Tuning an antibody Fv against a cache domain protein

The starting design is an antibody Fv, a paired VH and VL, modelled against a cache domain-containing protein from Acetobacteraceae. It sits across a long loop of the target and the helix that follows. Nothing here is measured in an experiment: all structures and binding effects are computational predictions.

Target sequence: MSRRLCLPALLLWGALASGAAAQEVGGAGQRAETERFLRDAVSYIDQVGPEQAFAAFNDPQGRFIVGERYVFCNRINGTVLAHGFNPALLGRNLASLRDARGKPFAAALIRIAVTEGQGWLSYEWFNPATRQTEVKDTLIIRVREDIVCGAGHYRR

Starting design: VH: EVKLEESGAELVRPGASVTLSCAASGYISTNSDSHWVKQPPVGGLEWIGTLFSYDSYAAYNQNFKGRATLTADKSSSTAYMELRSLTSEDSAVYYCTREGEYRRGGMVVVALEYWGQGTSVTVSS VL: DIQMTQSPSSLSASLGGKVTITCQSSQDIDGLIGWYQHKPGKGPRLLIHYASKLQPDIPSRFSGSGSGRDYSFSISNLEPEDTATYYCLQTNNIIWTFGAGTKLELK

Co-folded model of the target and the binder:
């Protein structure tokens, strides 16, 4: 229901079907929603410029925090420019981060954006909604020569 | 025990290229990136670059960008550095080194735990 | 790029004494710094990772501390084999940076 944008009723993404096949279908739906969310944020960057957009992304009461979804932006060198969930990260460099399995997800995300323009990466990360480490699927997009932005969702 | 065995000393002419190799033996994590470090005869250690094991992407110190190429052969656990357009300022000992991994909460941090013995490169005038 | 300012460039110290070496980064590096010992004719040796975490085979007279931009490395109860050059290395971004080094000599 919530993945049908043409429905007239106010909808929430509710309970998901269980099982591997249902998870794969839900994963494709989650990716479409995540991509739409991130592209709306990138469009906002184009409308108001990076400085104003990052202020909006960083606002904990802002329009770019929807459930577990938030926007983050980095310079290509890994410096955090915007992070919707954790403003303490602003100005820090995260390029050296590895998840609990040692995957260098931050460097890999930046590299996908630089070499492909955009792409997806799966890694383990803290879910602020459940307060547990879960698999996160993140879309990263190069929005300027030196700026990349991303958003993700946690698999169920 | 992890050992890194570097290739032998090189004597080369100005303008030439050299390729150094570094063979790893013993257990090293598949996530351990390869690095190269320069020790000039005078001055301190200089980081040259990283070859990321995850996807074989290489990042370089600006001083070596365009002149150095880092590669690896995963089947033989051997890392390579090609250094081109050599000058007398490139005369140095070159170390290969590999990351150790250290768990810190829900993340992993790294440091250069494993080092080769160094390869001497002399660029004759 | 992150700059690392290491001080002092050289030290003379007495056996059994204590020395302290500092590194200051141009940006906050969140403890992502290692300390290395380098002796002539040998490869560098990792002493400390993550600012303060001693490697398993390194004596406890070596220590590291600091946060943010300011980091310190100390050797107590100095022994003759501590004669070496010491380096910090920041690992906070994709481009890594050594400090300039500190040459330690024992009197």
């Amino acid at each position: 229901m919530s993945r049908r944008l043409c429905l007239p009723a106010l909808l929430l993404w509710g309970a998901l079907a269980s099982g591997a096949a249902a998870q794969e279908v839900g994963g494709a739906g989650q990716r479409a929603e995540t991509e739409r969310f991130l592209r709306d944020a990138v469009s906002y960057i184009d409308q108001v410029g990076p400085e104003q957009a990052f202020a909006a992304f960083n606002d904990p009461q802002g329009r770019f925090i929807v459930g577990e979804r938030y926007v983050f932006c980095n310079r290509i060198n890994g410096t955090v420019l915007a992070h919707g969930f954790n403003p303490a990260l602003l100005g820090r460099n995260l390029a050296s981060l590895r998840d609990a399995r040692g995957k260098p997800f931050a460097a890999a995300l930046i590299r996908i954006a630089v070499t492909e323009g955009q792409g997806w990466l799966s890694y383990e990360w803290f879910n602020p909604a459940t307060r547990q480490t879960e698999v996160k699927d993140t879309l990263i997009i190069r929005v300027r020569e030196d700026i990349v932005c991303g958003a993700g969702h946690y698999r169920r | 025990e992890v050992k890194l065995e570097e290739s032998g000393a090189e004597l080369v002419r100005p303008g030439a290229s050299v390729t150094l190799s570094c063979a790893a033996s013993g257990y090293i994590s598949t996530n351990s990136d390869s690095h190269w470090v320069k020790q000039p005869p005078v001055g301190g250690l200089e980081w040259i670059g990283t070859l990321f094991s995850y996807d074989s992407y290489a990042a370089y110190n600006q001083n070596f960008k365009g002149r150095a190429t880092l590669t690896a052969d995963k089947s033989s656990s051997t890392a390579y550095m090609e250094l081109r357009s050599l000058t007398s300022e490139d005369s140095a000992v070159y170390y290969c080194t590999r990351e150790g991994e250290y768990r810190r909460g829900g993340m992993v941090v790294v440091a250069l735990e494993y080092w080769g013995q160094g390869t001497s490169v002399t660029v004759s005038s | 790029d992150i700059q690392m300012t290491q001080s002092p460039s050289s030290l003379s110290a007495s056996l059994g004494g204590k020395v302290t070496i500092t590194c200051q980064s141009s940006q906050d590096i969140d403890g992502l710094i290692g300390w290395y010992q380098h002796k002539p004719g040998k490869g560098p040796r990792l002493l400390i990772h993550y600012a303060s975490k001693l490697q398993p085979d390194i004596p406890s007279r070596f220590s590291g501390s600091g946060s943010g931009r300011d980091y310190s490395f100390s050797i107590s109860n100095l022994e003759p084999e501590d004669t070496a050059t010491y380096y910090c290395l920041q690992t906070n971004n994709i481009i890594w940076t050594f400090g300039a080094g500190t040459k330690l000599e024992l009197k």

Numbering runs sequentially along each chain, without an antibody scheme. Binder residues are marked VH or VL, and all others belong to the target.

The Fv meets target arginines with acidic side chains. VL Asp28 and VL Asp30 form salt bridges with Arg92, VH Asp33 and VH Glu99 with Arg98, and VH Asp55 with Arg111 on the helix. Between these anchors, CDR-H3 lies along the middle of the target loop, while the aromatic side chains of CDR-H2 rest on the helix. Each candidate is compared with the working design, the best one so far.

1. The first candidate puts serine in place of VH Tyr57, which lies against Arg111, and valine in place of VL Asp30, which pairs with Arg92. It ranks lower than the starting design. No reliable pose emerges, so the cause is uncertain, though removing an aromatic face from one arginine and a countercharge from another could both be costly.

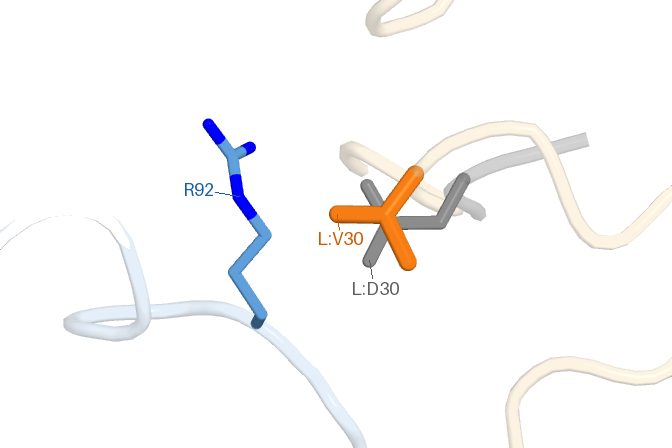
Valine in place of VL Asp30 near target Arg92, with the old side chain gray, the new one orange and the target blue. Only one of the repeated predictions is pictured each time, with dashes for its possible hydrogen bonds; some don't hold up in repeat predictions, and the text doesn't count them.

2. Aspartate goes in place of VH Val110, which rests on Arg98, and lysine in place of VL Asn93, which touches the target's own Asn93. The result is a predicted loss, and the Fv cannot be placed with confidence. Arg98 already has acidic partners, so another may be a poor trade for nonpolar contact, but the lysine's share is unknown.

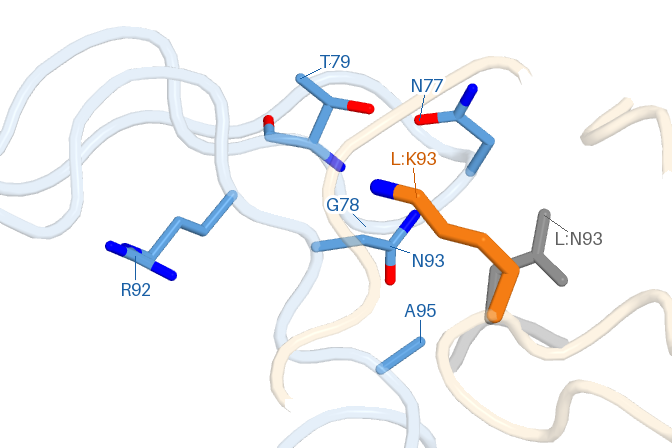
Lysine in place of VL Asn93, overlaid on the earlier pose near target Arg92, Asn93 and Ala95.

3. Serine in place of VL Asp30, the salt-bridge partner of Arg92, is the only substitution here. It is computed to be unfavorable and leaves the pose uncertain. Serine is small and polar but neutral, which suggests that the negative charge is what matters at this position.

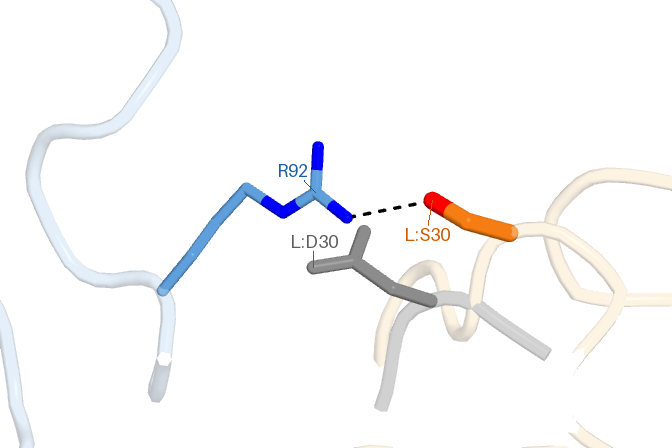
Serine in place of VL Asp30 beside target Arg92.

4. This candidate has tryptophan in place of VL Asp28, another partner of Arg92, and lysine in place of VL Asn92, which grazes target Asn93, Ala95 and Ser96. It is inferior by the score. There is no dependable pose to inspect, but both substitutions make VL more positive near an arginine, a plausible source of trouble.

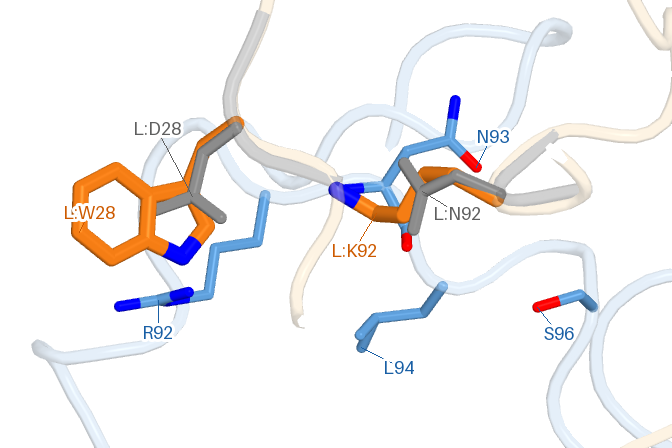
Tryptophan in place of VL Asp28 and lysine in place of VL Asn92, overlaid on the earlier pose near target Arg92, Asn93 and Ser96.

5. Phenylalanine in place of VH Tyr54 comes with tyrosine in place of VH Val108. The old tyrosine contacts Lys103, Pro104, Ala108 and Leu121, and the valine contacts Arg98, Ala100 and Gly102. The candidate ranks about level, and the working design stays. VH Phe54 loses Leu121, while VH Tyr108 touches Ala100 and forms a backbone-to-backbone hydrogen bond with Arg98. Elsewhere VH Arg103 loses its hydrogen bond to Ala100 and VL Ile94 leaves Ala95, so gains and losses may cancel.

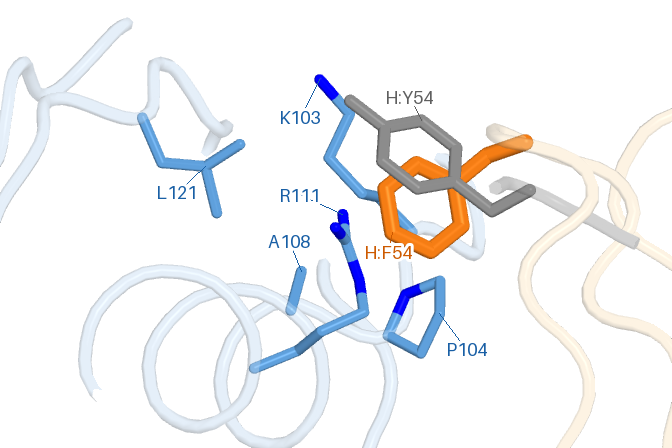
Phenylalanine in place of VH Tyr54 among target Lys103, Pro104, Ala108 and Leu121.

6. Next comes phenylalanine in place of VH Val108, again over Arg98, Ala100 and Gly102. The ranking is essentially unchanged, and the substitution is not kept. The new residue touches Ala100 and makes the same backbone bond with Arg98, and VH Met107 reaches Phe105. VH Arg103 again loses its bond to Ala100, perhaps offsetting those additions.

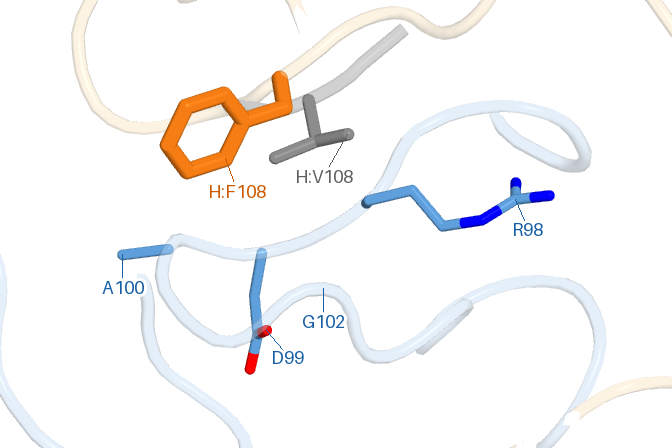
Phenylalanine in place of VH Val108 beside target Arg98, Asp99, Ala100 and Gly102.

7. Aspartate in place of VH Asn31 is paired with leucine in place of VL Ile95. The asparagine hydrogen-bonds to the backbone of Arg101 and touches Gly102, while the isoleucine has no consistent target contact. The pair ranks lower and yields no trustworthy pose. Aspartate lacks the amide's hydrogen-bond donor, a possible cause, although this candidate cannot separate the two substitutions.

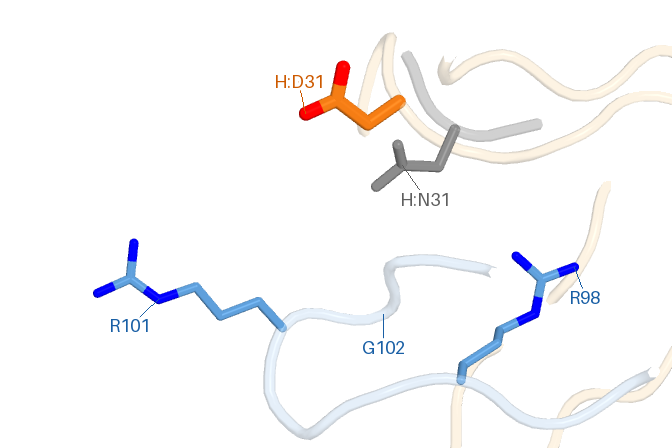
Aspartate in place of VH Asn31 near target Arg98, Arg101 and Gly102.

8. Leucine goes in place of VH Glu101, a CDR-H3 residue that only brushes Gly102. The predicted gain is large, and this becomes the working design. The contacts do not explain it: leucine also just brushes Gly102, and VH Met107 loses its contact with Trp125. One possibility is that an unpaired charge is costly to shield from water at this spot.

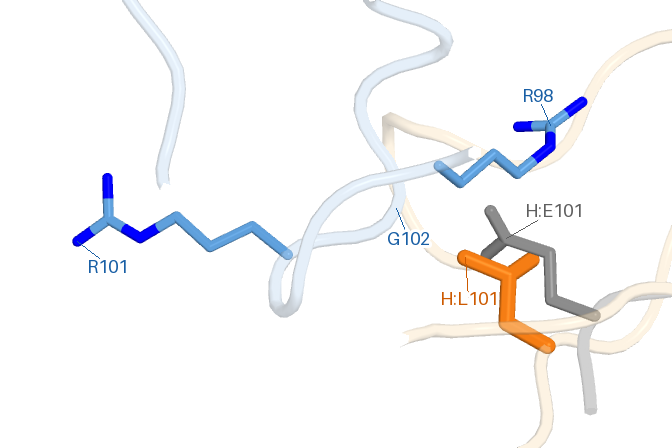
Leucine in place of VH Glu101 near target Arg98, Arg101 and Gly102.

9. This candidate carries glutamine in place of VH Asp55, which forms the salt bridge with Arg111. It ranks far lower than the working design, and its pose is unresolved. Glutamine can hydrogen-bond but is longer and uncharged, so the helix end of the site appears to depend on a well-placed acid.

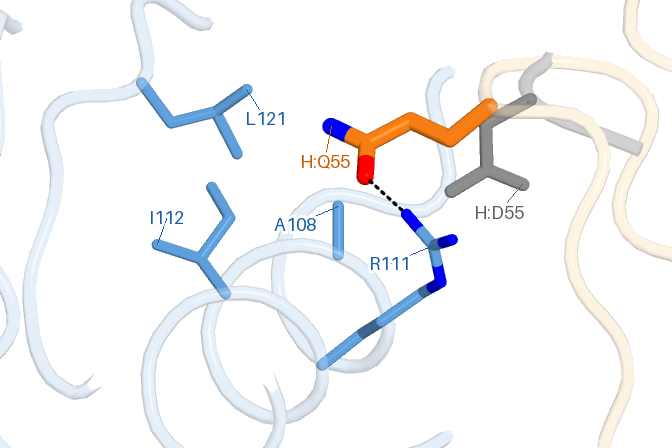
Glutamine in place of VH Asp55 near target Ala108, Arg111, Ile112 and Leu121.

10. Tryptophan in place of VH Tyr57 alters the ring against Arg111, and tyrosine in place of VL Asp30 alters the partner of Arg92. Together they are computed to be strongly unfavorable, with no convincing placement of the Fv. Loss of the acid fits candidate 3; whether the larger ring adds to the cost cannot be told.

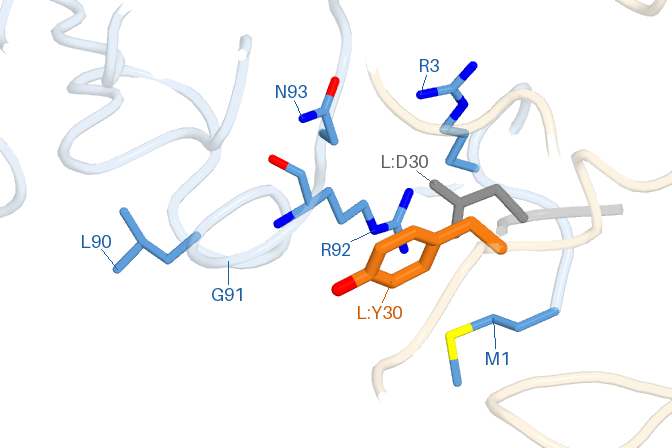
Tyrosine in place of VL Asp30 near target Gly91, Arg92 and Asn93.

11. Aspartate in place of VH Asn31 now appears alone. In the working design, the asparagine bonds through its backbone to Arg98, hydrogen-bonds to the backbone of Arg101 and rests on Gly102. A large predicted loss follows. The aspartate merely skims Arg101, VH Tyr54 loses a hydrogen bond to Lys103, and VH Val108 comes away from Ala100 and Gly102. Despite the nearby arginines, this position seems to need a neutral hydrogen-bond donor.

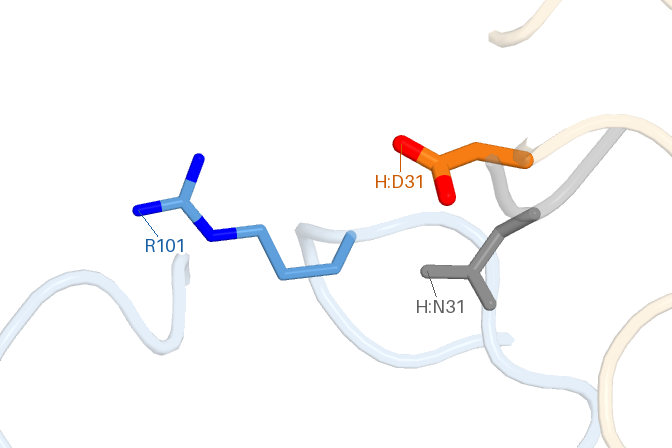
Aspartate in place of VH Asn31 beside target Arg101, with the earlier binder overlaid on the new pose.

12. Aspartate in place of VH Asn31, the contact for Arg98, Arg101 and Gly102, is joined by alanine in place of VH Phe52, which now lies on Pro104. The candidate is far inferior by the score. This time aspartate keeps the Arg98 and Gly102 contacts, but the bond to the Arg101 backbone is again missing, which supports its importance. The alanine leaves Pro104 and hardly reaches Arg111, so lost packing may contribute too.

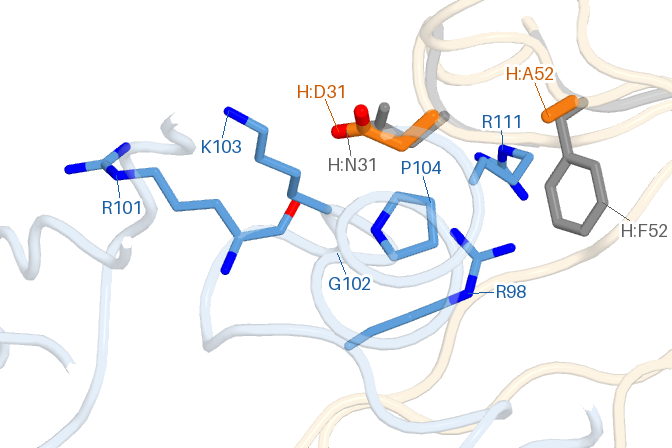
Aspartate in place of VH Asn31 and alanine in place of VH Phe52, with target Arg98, Arg101, Gly102, Pro104 and Arg111.

13. Tyrosine goes in place of VH Val108, over Arg98, Ala100 and Gly102, and serine in place of VH Val109, which has no lasting target contact. The candidate ranks higher, and both substitutions are carried forward. The tyrosine lies along Arg98, Asp99 and Ala100 and bonds backbone to backbone with Arg98, while the serine grazes Leu97. VH Leu101 gains contact with Arg98 and VH Met107 with Phe105. This broader packing may outweigh the lost hydrogen bonds from VH Asn31 to Arg98 and VH Tyr54 to Lys103, and the approach of VH Arg104 to the like-charged Arg92. Neither substitution can take the credit alone.

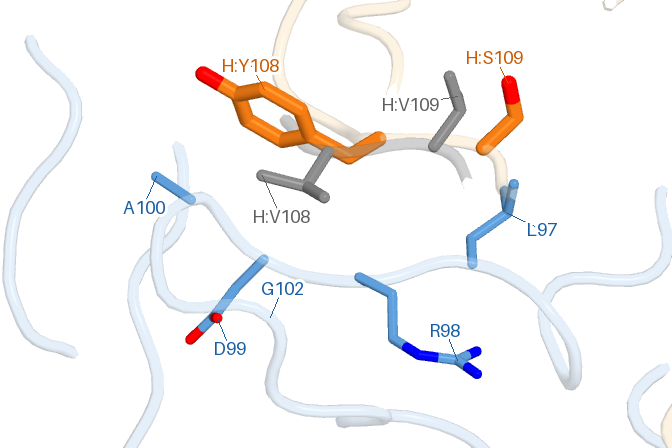
Tyrosine in place of VH Val108 and serine in place of VH Val109, along target Leu97, Arg98, Asp99 and Ala100.

14. Glutamate in place of VH Tyr57 puts an acid where a ring rests on Arg111. The substitution is computed to be highly unfavorable, and no reliable pose results. Arg111 already has VH Asp55 as a countercharge, so the flat surface that tyrosine offers is probably worth more than a second acid.

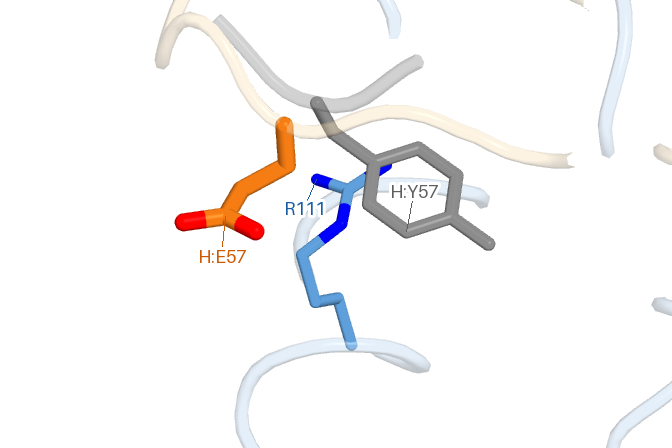
Glutamate in place of VH Tyr57 beside target Arg111.

15. This candidate has tryptophan in place of VH Tyr108, which covers Arg98 through Ala100, and serine in place of VH Val110, which also contacts Arg98. It ranks far lower, with an uncertain binding geometry. The bigger ring may not fit, or serine may leave Arg98 poorly supported. Candidate 2 also loses this valine and falls, but neither candidate isolates it.

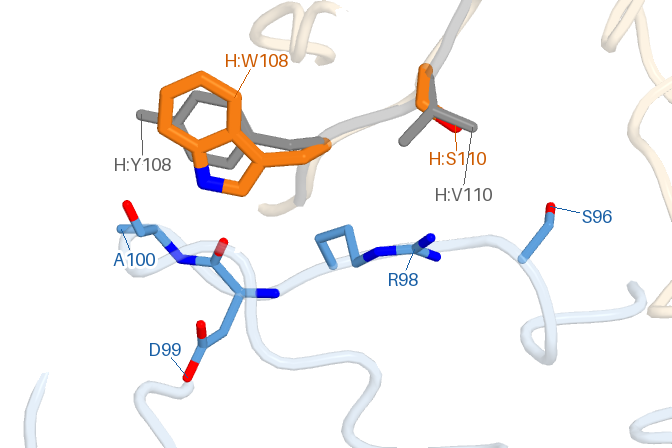
Tryptophan in place of VH Tyr108 and serine in place of VH Val110, overlaid on the earlier pose near target Arg98, Asp99 and Ala100.

16. Leucine goes in place of VH Arg104, which sits near Arg92, and glycine in place of VL Asn93, now only lightly touching target Asn93, Ala95 and Ser96. The pair brings a predicted gain and enters the working design. Leucine brushes Leu97, and glycine keeps the same faint contacts as the asparagine. Relief of repulsion between the arginines is a likely explanation, though the substitutions are not tested separately.

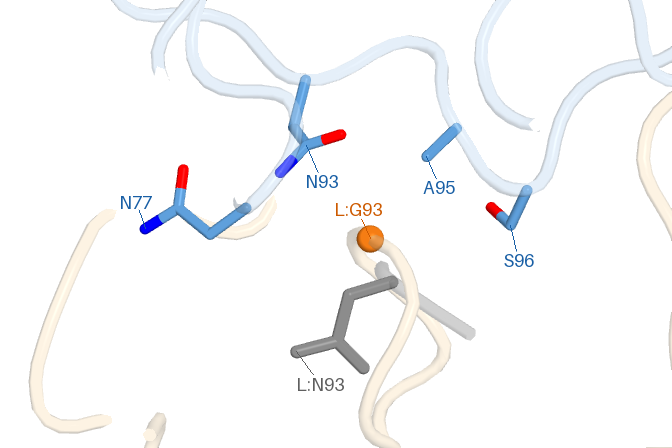
Glycine in place of VL Asn93 near target Asn77, Asn93, Ala95 and Ser96.

17. Arginine in place of VL Gly93 adds a long side chain where glycine skims target Asn93, Ala95 and Ser96. It is superior by the score and is kept. The arginine lies against target Asn93, VL Asn92 gains a hydrogen bond to that residue's backbone, and VH Met107 reaches Leu94, although VH Tyr54 loses Pro104. No new salt bridge appears, so the benefit probably comes from a closer fit along the loop.

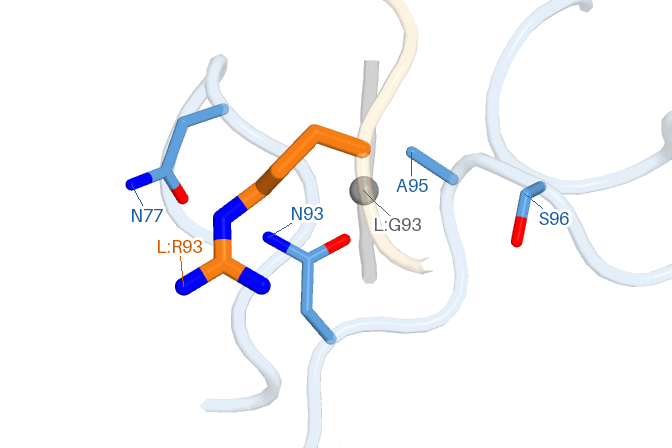
Arginine in place of VL Gly93 near target Asn77, Asn93, Ala95 and Ser96.

Candidate 17 is the best design overall. It ranks far higher than the start and has a confidently predicted interface. It differs from the start in carrying VH Leu101, VH Leu104, VH Tyr108, VH Ser109 and VL Arg93.

Final design: VH: EVKLEESGAELVRPGASVTLSCAASGYISTNSDSHWVKQPPVGGLEWIGTLFSYDSYAAYNQNFKGRATLTADKSSSTAYMELRSLTSEDSAVYYCTREGLYRLGGMYSVALEYWGQGTSVTVSS VL: DIQMTQSPSSLSASLGGKVTITCQSSQDIDGLIGWYQHKPGKGPRLLIHYASKLQPDIPSRFSGSGSGRDYSFSISNLEPEDTATYYCLQTNRIIWTFGAGTKLELK

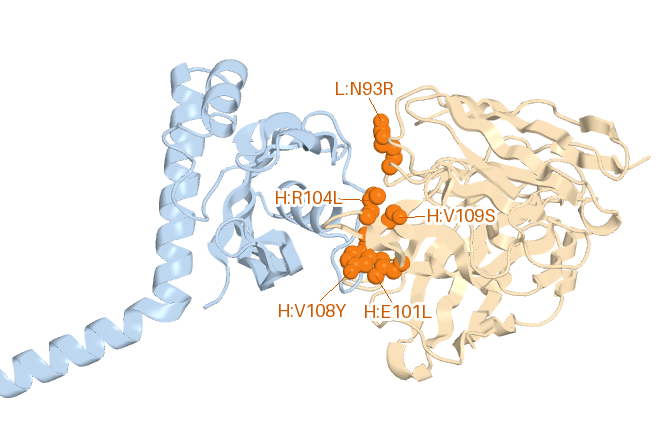
The whole final complex, with the target pale blue, the binder pale orange and side chains that differ from the start as orange spheres.

Against this target, the predictions favor a binder that gives the anchoring arginines both a countercharge and a surface to lie on. Arg92 pairs with VL Asp30. Arg111 takes an acid at VH 55 and the tyrosine ring at VH 57. Arg98 is held by VH Asp33 and VH Glu99, neither varied here, with VH Leu101, VH Tyr108 and VH Val110 packed around it.

Between the anchors, the predictions favor mostly neutral side chains: asparagine at VH 31 to bond with the target backbone, leucine at VH 101 and, as parts of paired substitutions, leucine at VH 104, tyrosine at VH 108 and serine at VH 109. VH Phe52, VH Tyr54 and VH Met107 supply further modelled packing, and arginine is preferred to glycine at VL 93.

The predictions argue against neutralizing VL Asp30 or VH Asp55 and, less certainly, against a polar residue at VH 110 or a positive charge at VH 104. They also argue against adding acids simply because the site is rich in arginine. Aspartate at VH 31 and glutamate at VH 57 or VH 101 all rank far below their neutral counterparts, so negative charge seems to pay where it forms a specific salt bridge.